Side-chain substitutions in a minibinder against a Bacillales AMP-binding protein

The target was this sequence from a Bacillales AMP-binding protein, possibly a single domain: MDIIGERTIIDLLHEKCRLHGDKPFLVFEDNNKKTTMYTYQTFLQKVNKFSRVLLDLGIQKGDRVTLHLPNGSDFIVCWFSLAKVGAVMVPTNILSTANEMEYTIAHSESVLLITEEGYLEKFQSIQSKLPNLKKNIVKPLQK

The starting design was a 69-residue minibinder: MLKPDDVEVLSEDDDDPDTDRIRLDLGDDPDSALRFRVKKNDTAGMIQVLERLTEELRRELEEEEEEED

Co-folded model of the target and the binder:
Amino acid sequence: MDIIGERTIIDLLHEKCRLHGDKPFLVFEDNNKKTTMYTYQTFLQKVNKFSRVLLDLGIQKGDRVTLHLPNGSDFIVCWFSLAKVGAVMVPTNILSTANEMEYTIAHSESVLLITEEGYLEKFQSIQSKLPNLKKNIVKPLQK
Amino acid sequence: MLKPDDVEVLSEDDDDPDTDRIRLDLGDDPDSALRFRVKKNDTAGMIQVLERLTEELRRELEEEEEEED
């Protein structure tokens, strides 16, 4: 993302929420035909909630955060939440191996990894090699 | 301006069980939704979707600033 200039896209989304908060913004249909819909208001509520989680974990503007999630609404929420707190998202291919992830996390100097339970095993053998990494976050919005 | 019919398909096939569908409504007009089809593991495709969304939001912000002239 990055927001360059005087106003941010997060500012624009807040403005749209004030004008159209109950209107659909994001409709995601997964491969099982399950549909998730967020209005501007419910989408921003998720972004604001996850941004608070990031701040509570000590994420600061400029920090690198590696994202290892499949495509989906949580990926989108993370995109905007990281932008809101000023962190730098380091996206990864979900098919990357543990060795490729070790390189990416170390080279980016990421302080946080955001992933989901299905991928945690990939990181077990490399986590001790990544001392800058504070904590793995399982997709915090699934509960 | 990006319109629903102009949205590029970043992944293949409507009925592929590994393909998710994303619809993003960017304005007041229900016909201006962006529709994307992205394979479940196509991270580059998802980034392209989000970059396109970001670009459209930025254009809308710039248009609002121009109306003040």

The site had a polar rim around a hydrophobic surface. The binder's first strand paired with the target strand running from Phe25 to Glu29, its loops reached target Asn31 and Asn71, and its helix lay across target Ile9, Leu12, Phe75, Ile76 and Trp79.

All structures and effects here came from comparing predicted interfaces, and none was measured. Each variant was built on the reference, initially the starting design, and replaced it only if predicted to bind better.

Per the model, L57K/E60N probably impaired recognition of the target. Binder Leu57 had rested against target Ile9, Leu12 and Leu13, and lysine lost Leu13 while bringing a charge to this oily patch. Asparagine also gave up binder Glu60's salt bridge to target Lys16, so either substitution could have been responsible.

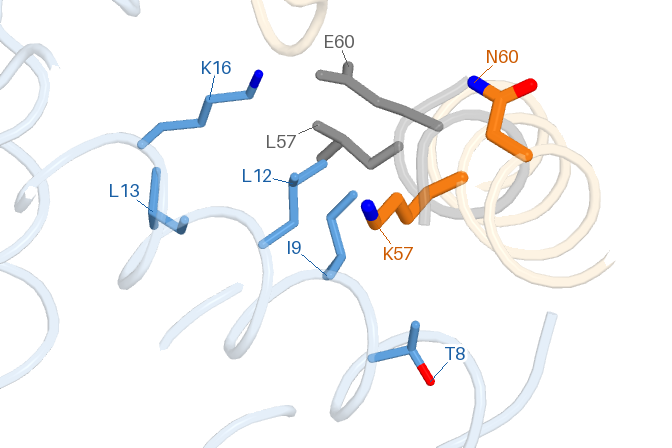
L57K/E60N near target Ile9, Leu12, Leu13 and Lys16, with old side chains in gray, new ones in orange and target residues in blue. Each close-up shows one of several predicted models, with close polar atoms joined by dashes; the text goes by what most predictions agree on, which may be fewer bonds.

Versus the reference, L24K/D28R was predicted to bind about equally well. Binder Leu24 had touched target Leu26, and binder Asp28 had engaged target His20 and Lys23. Neither replacement held a lasting contact, but the binder shifted, and new contacts with target Arg7, Phe25 and Pro70 may have compensated.

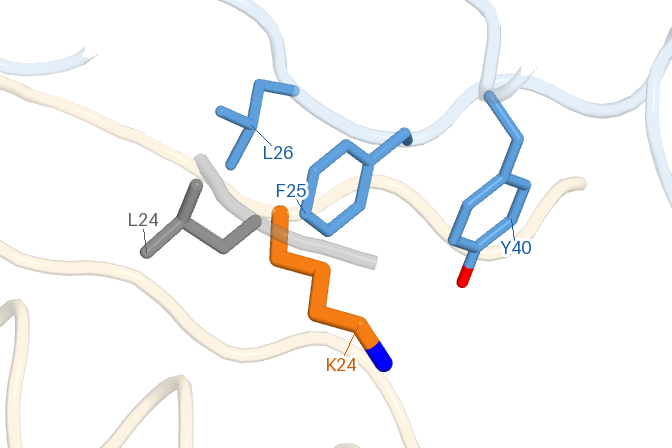
L24K beside target Phe25, Leu26 and Tyr40.

The computed effect of I47V/L57M was roughly neutral. In the binder's helix, the shorter Val47 kept target Pro91 but lost Phe75 and Trp79, while Met57 traded target Ile9 for Lys16. Both side chains remained hydrophobic, which may explain the tolerance.

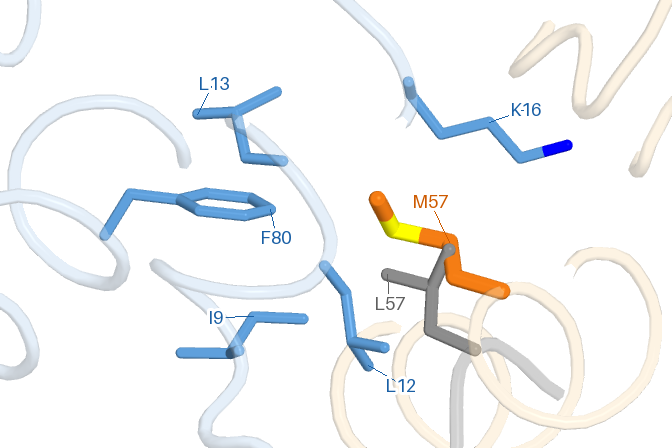
L57M among target Ile9, Leu12, Leu13, Lys16 and Phe80.

Adding P17Y/D18Y was expected to make little difference to binding. This binder loop lost Pro17's backbone hydrogen bond to target Asn31, and Tyr18 only grazed Asn31, as aspartate had. Neither ring found a surface to settle against.

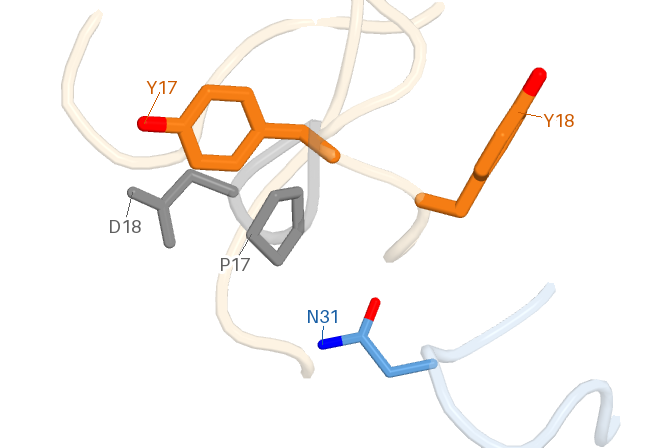
P17Y/D18Y near target Asn31, with the old binder laid onto the new pose.

D18N probably left recognition intact, according to the model. Asparagine brushed target Asn31 just as aspartate had, suggesting that the charge on this binder loop position mattered little.

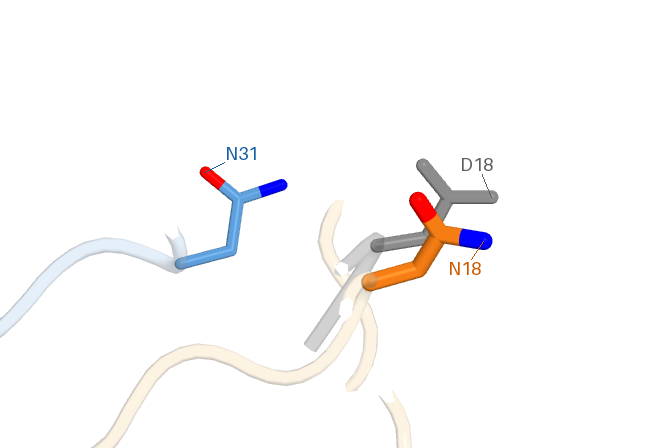
D18N next to target Asn31.

Against the reference, D20E/D42E was predicted to bind worse. Asp20, on the binder's first strand, had nestled against target Phe28 and Asp30 and hydrogen-bonded to the Asn31 backbone. The longer glutamate lost that fit. Binder Glu42 preserved the backbone bond to target Asn71, making position 20 the likelier, though unproven, cause.

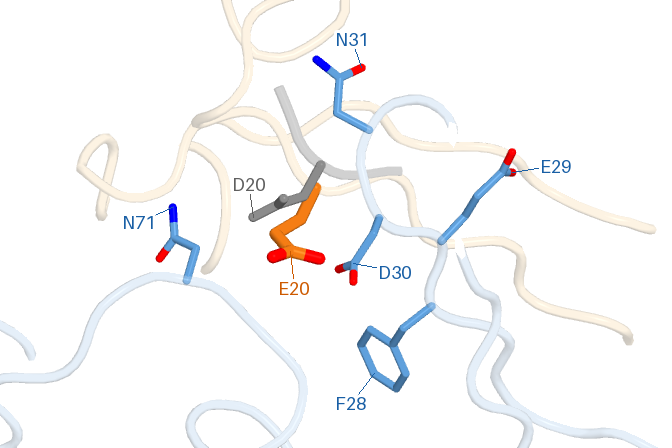
D20E with target Phe28, Glu29, Asp30, Asn31 and Asn71.

The modelled effect of L50W was strongly negative. Leu50 of the binder's helix had fitted against target Phe75, Ile76 and Trp79. With tryptophan, the binder could not be placed reliably, perhaps because the double ring was too bulky for the space.

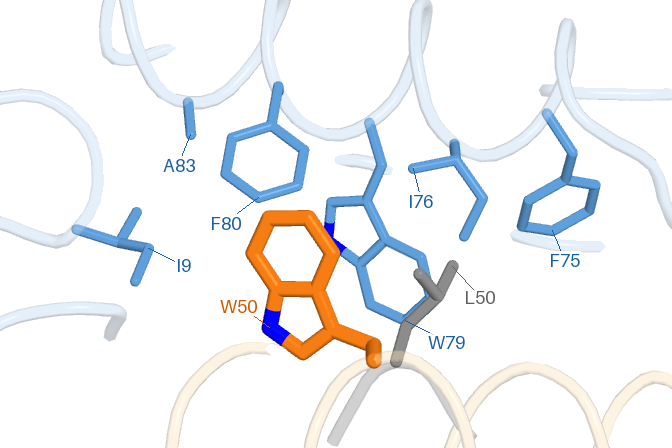
L50W among target Ile9, Phe75, Ile76, Trp79 and Phe80.

Introducing T43V/L50H was expected to make binding far weaker, and the bound arrangement was again uncertain. Binder Thr43 had touched target Phe75 and hydrogen-bonded to the Thr92 backbone, and valine has no hydroxyl to offer. Histidine put a polar ring in Leu50's hydrophobic setting. Their shares of the loss could not be separated.

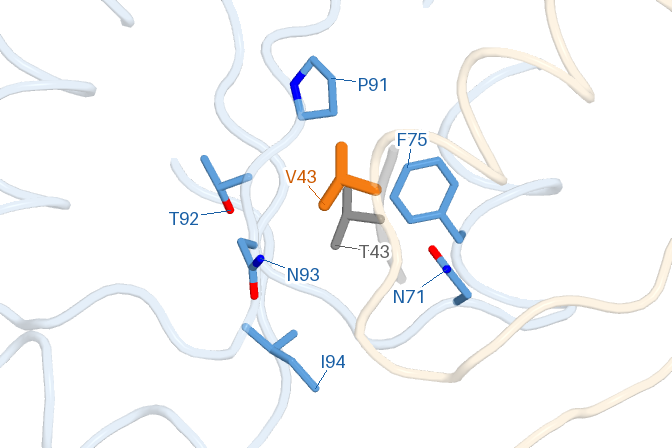
T43V near target Asn71, Phe75, Pro91 and Thr92.

In the model, D25Q/T54A probably enhanced recognition, and it became the reference. Binder Asp25 had made backbone hydrogen bonds with target Phe25 and Tyr40, whereas Gln25 paired with target Val27. Binder Thr54 had leaned on target Ile9, which alanine only skimmed. Elsewhere, binder Leu26, Arg58 and Glu64 gained contacts with target Phe25, Arg7 and His20, respectively. A smaller residue may have let the helix settle differently, but neither substitution was tried alone.

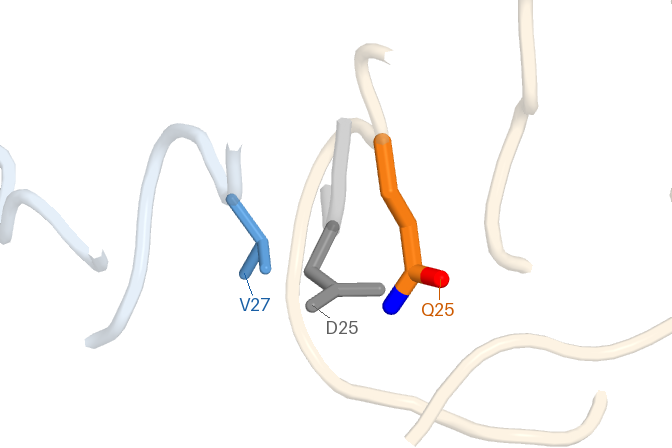
D25Q beside target Val27, with the old binder laid onto the new pose.

Relative to this new reference, R58F was predicted to bind worse. Arg58 in the binder's helix had touched target Leu12 and hydrogen-bonded to the Arg7 backbone. Phenylalanine kept Leu12 and added target Ile4, which apparently did not make up for the lost polar interaction.

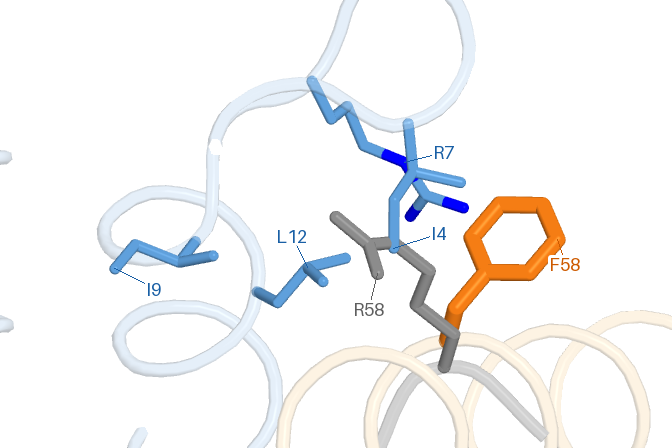
R58F with target Ile4, Arg7, Ile9 and Leu12.

The calculated effect of R23M was about neutral. In this reference, binder Arg23 paired with target Glu29 through the backbone. Methionine kept that pairing, which needs no particular side chain, and also lay against Glu29.

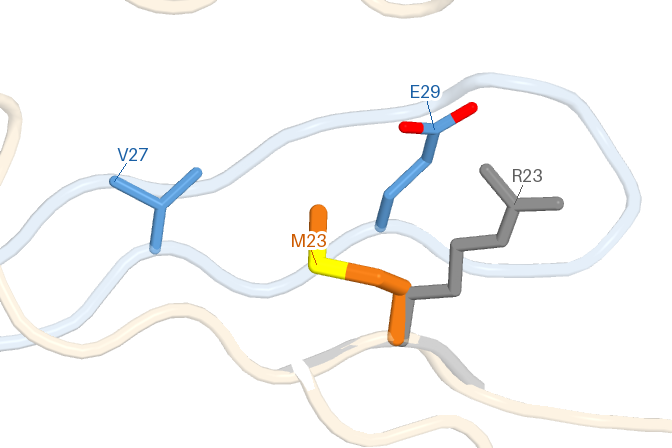
R23M alongside target Val27 and Glu29.

Adding E64S was expected to weaken binding. Glu64, late in the binder's helix, had formed a salt bridge with target Lys16 and a hydrogen bond with His20. Serine merely brushed target Leu19, presumably lacking the reach and charge to hold those partners.

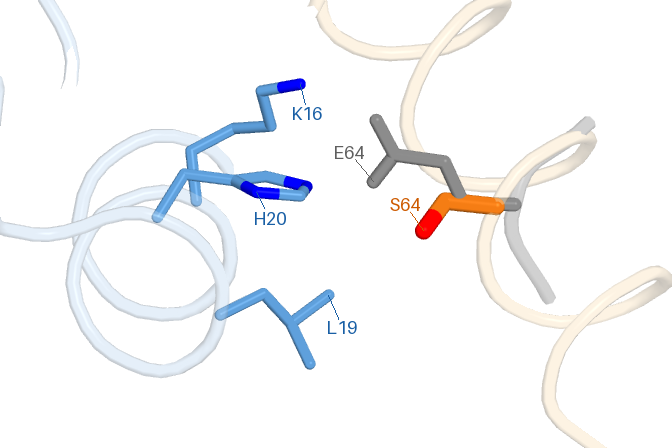
E64S near target Lys16, Leu19 and His20.

Per the model, E55P/E62Y probably impaired recognition. Binder position 55 had no consistent target contact before or after, and Tyr62 lost only a glancing one with target Arg7. These contacts explained little, though proline may have distorted the binder's helix, where Leu53 lost touch with target Phe25.

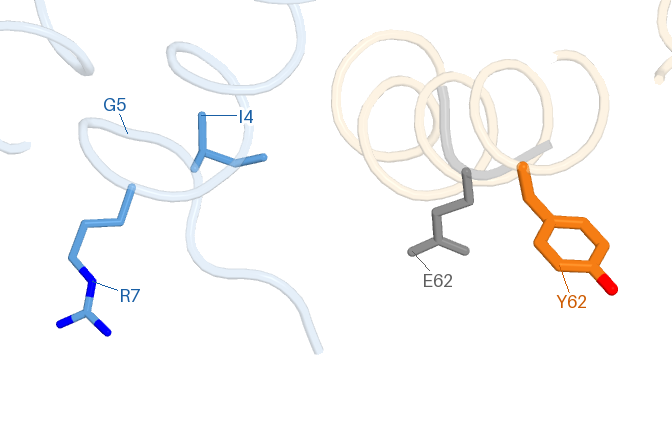
E62Y near target Ile4, Gly5 and Arg7.

Compared with the reference, K40R was predicted to bind about as well. This binder loop residue kept its positive charge and its backbone pairing with target Asn71. An added contact with target Pro70 brought no clear benefit.

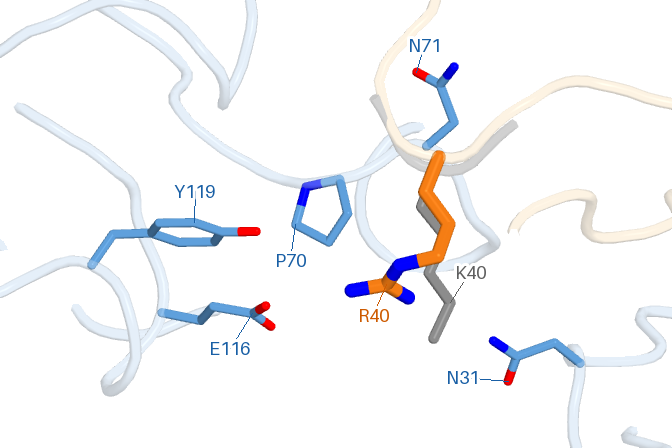
K40R with target Asn31, Pro70, Asn71, Glu116 and Tyr119.

The predicted effect of L26H/L50S was negative. In the binder's loop, histidine gave up Leu26's contact with target Phe25. In its helix, Ser50 kept target Trp79 but lost Phe75 and Ile76. Both substitutions removed hydrophobic contact, so either may have contributed.

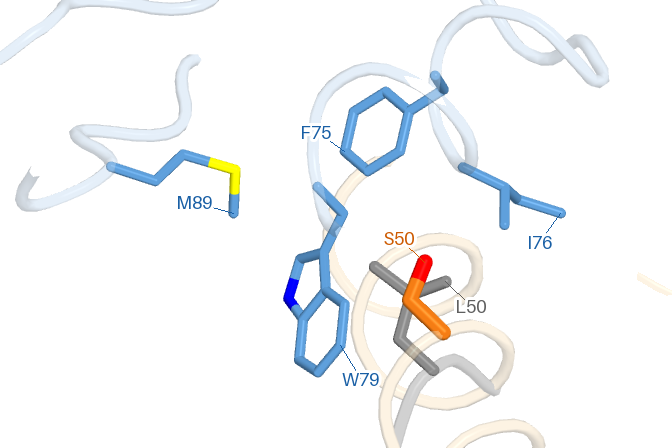
L50S among target Phe75, Ile76, Trp79 and Met89.

With R23F/E55L added, binding was expected to be much the same. Binder Phe23 retained the backbone pairing with target Glu29 and rested against that residue, while Leu55 stayed off the target. Tolerance of leucine, which suits helices, was consistent with proline having strained the helix earlier.

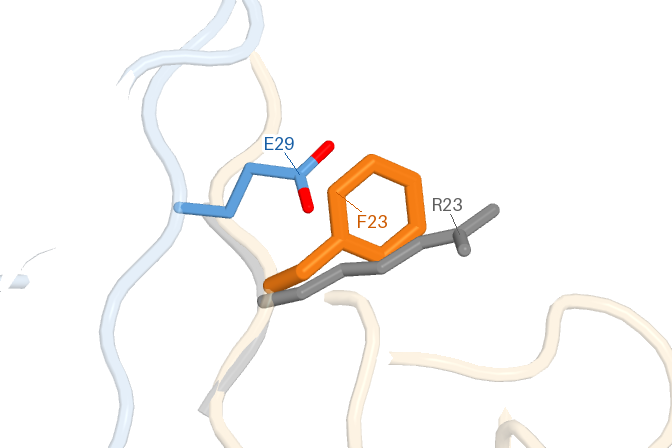
R23F beside target Glu29.

By the model's account, L24F probably enhanced recognition, and it became the reference. Leu24 on the binder's first strand had contacted target Leu26, Phe28 and Ile76. Phenylalanine exchanged Phe28 for Phe25, and the neighboring binder Leu26 gained a backbone hydrogen bond to target Lys16. The ring plausibly filled this hydrophobic space better, although the earlier lysine variant suggested the contact was not essential.

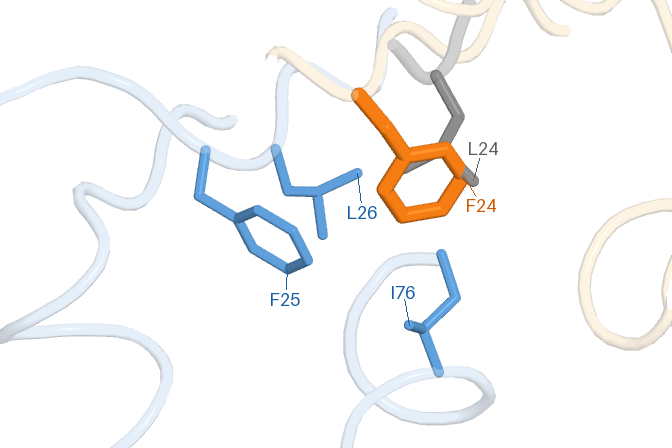
L24F with target Phe25, Leu26 and Ile76, with the old binder laid onto the new pose.

Versus that reference, R23V was predicted to bind about equally well. Binder Arg23 now paired with target Val27, and valine kept the backbone bonding while losing the side-chain contact. As with methionine and phenylalanine, the backbone seemed to be what counted.

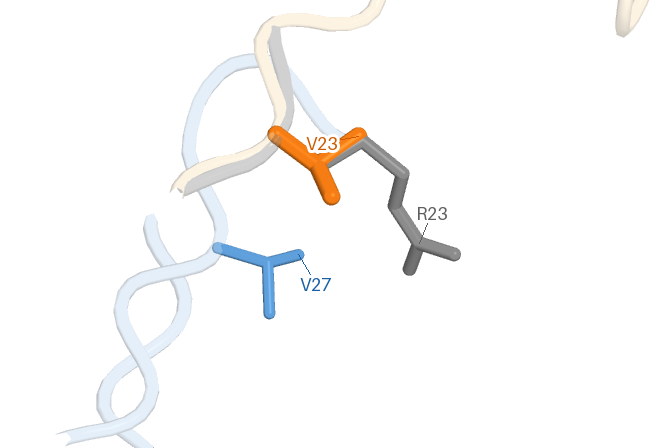
R23V next to target Val27.

The best design carried L24F/D25Q/T54A and was predicted to bind far better than the start, with a confidently modelled interface: MLKPDDVEVLSEDDDDPDTDRIRFQLGDDPDSALRFRVKKNDTAGMIQVLERLAEELRRELEEEEEEED

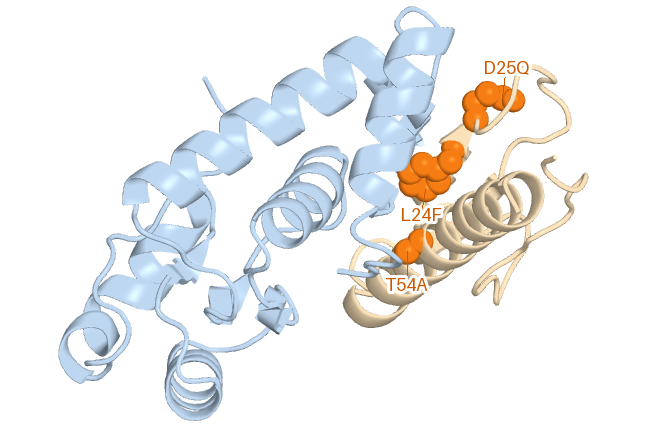
The final complex, with the target in pale blue, the binder in pale orange and side chains that differ from the start as orange spheres.

Overall, the predictions favored a binder that paired its strand with target Phe25 through Glu29 and covered the adjacent hydrophobic surface. They preferred phenylalanine to leucine at binder position 24. Leucine at binder position 50 suited target Phe75, Ile76 and Trp79, and every variant that replaced it with something bulky or polar fared worse. Binder positions 47 and 57 accepted other hydrophobic side chains, while Gln25 and Ala54 were favored as a pair.

Around the rim, the predictions favored keeping binder Arg58 and Glu64, which in the final model formed salt bridges with target Asp2 and Arg7, respectively. Evidence for binder Asp20, Leu26, Thr43 and Glu60 came only from paired substitutions, as did the cautions against lysine at position 57 and proline within the helix. Binder positions 17, 18 and 23 offered the most freedom, with little predicted gain or loss from any side chain tried there.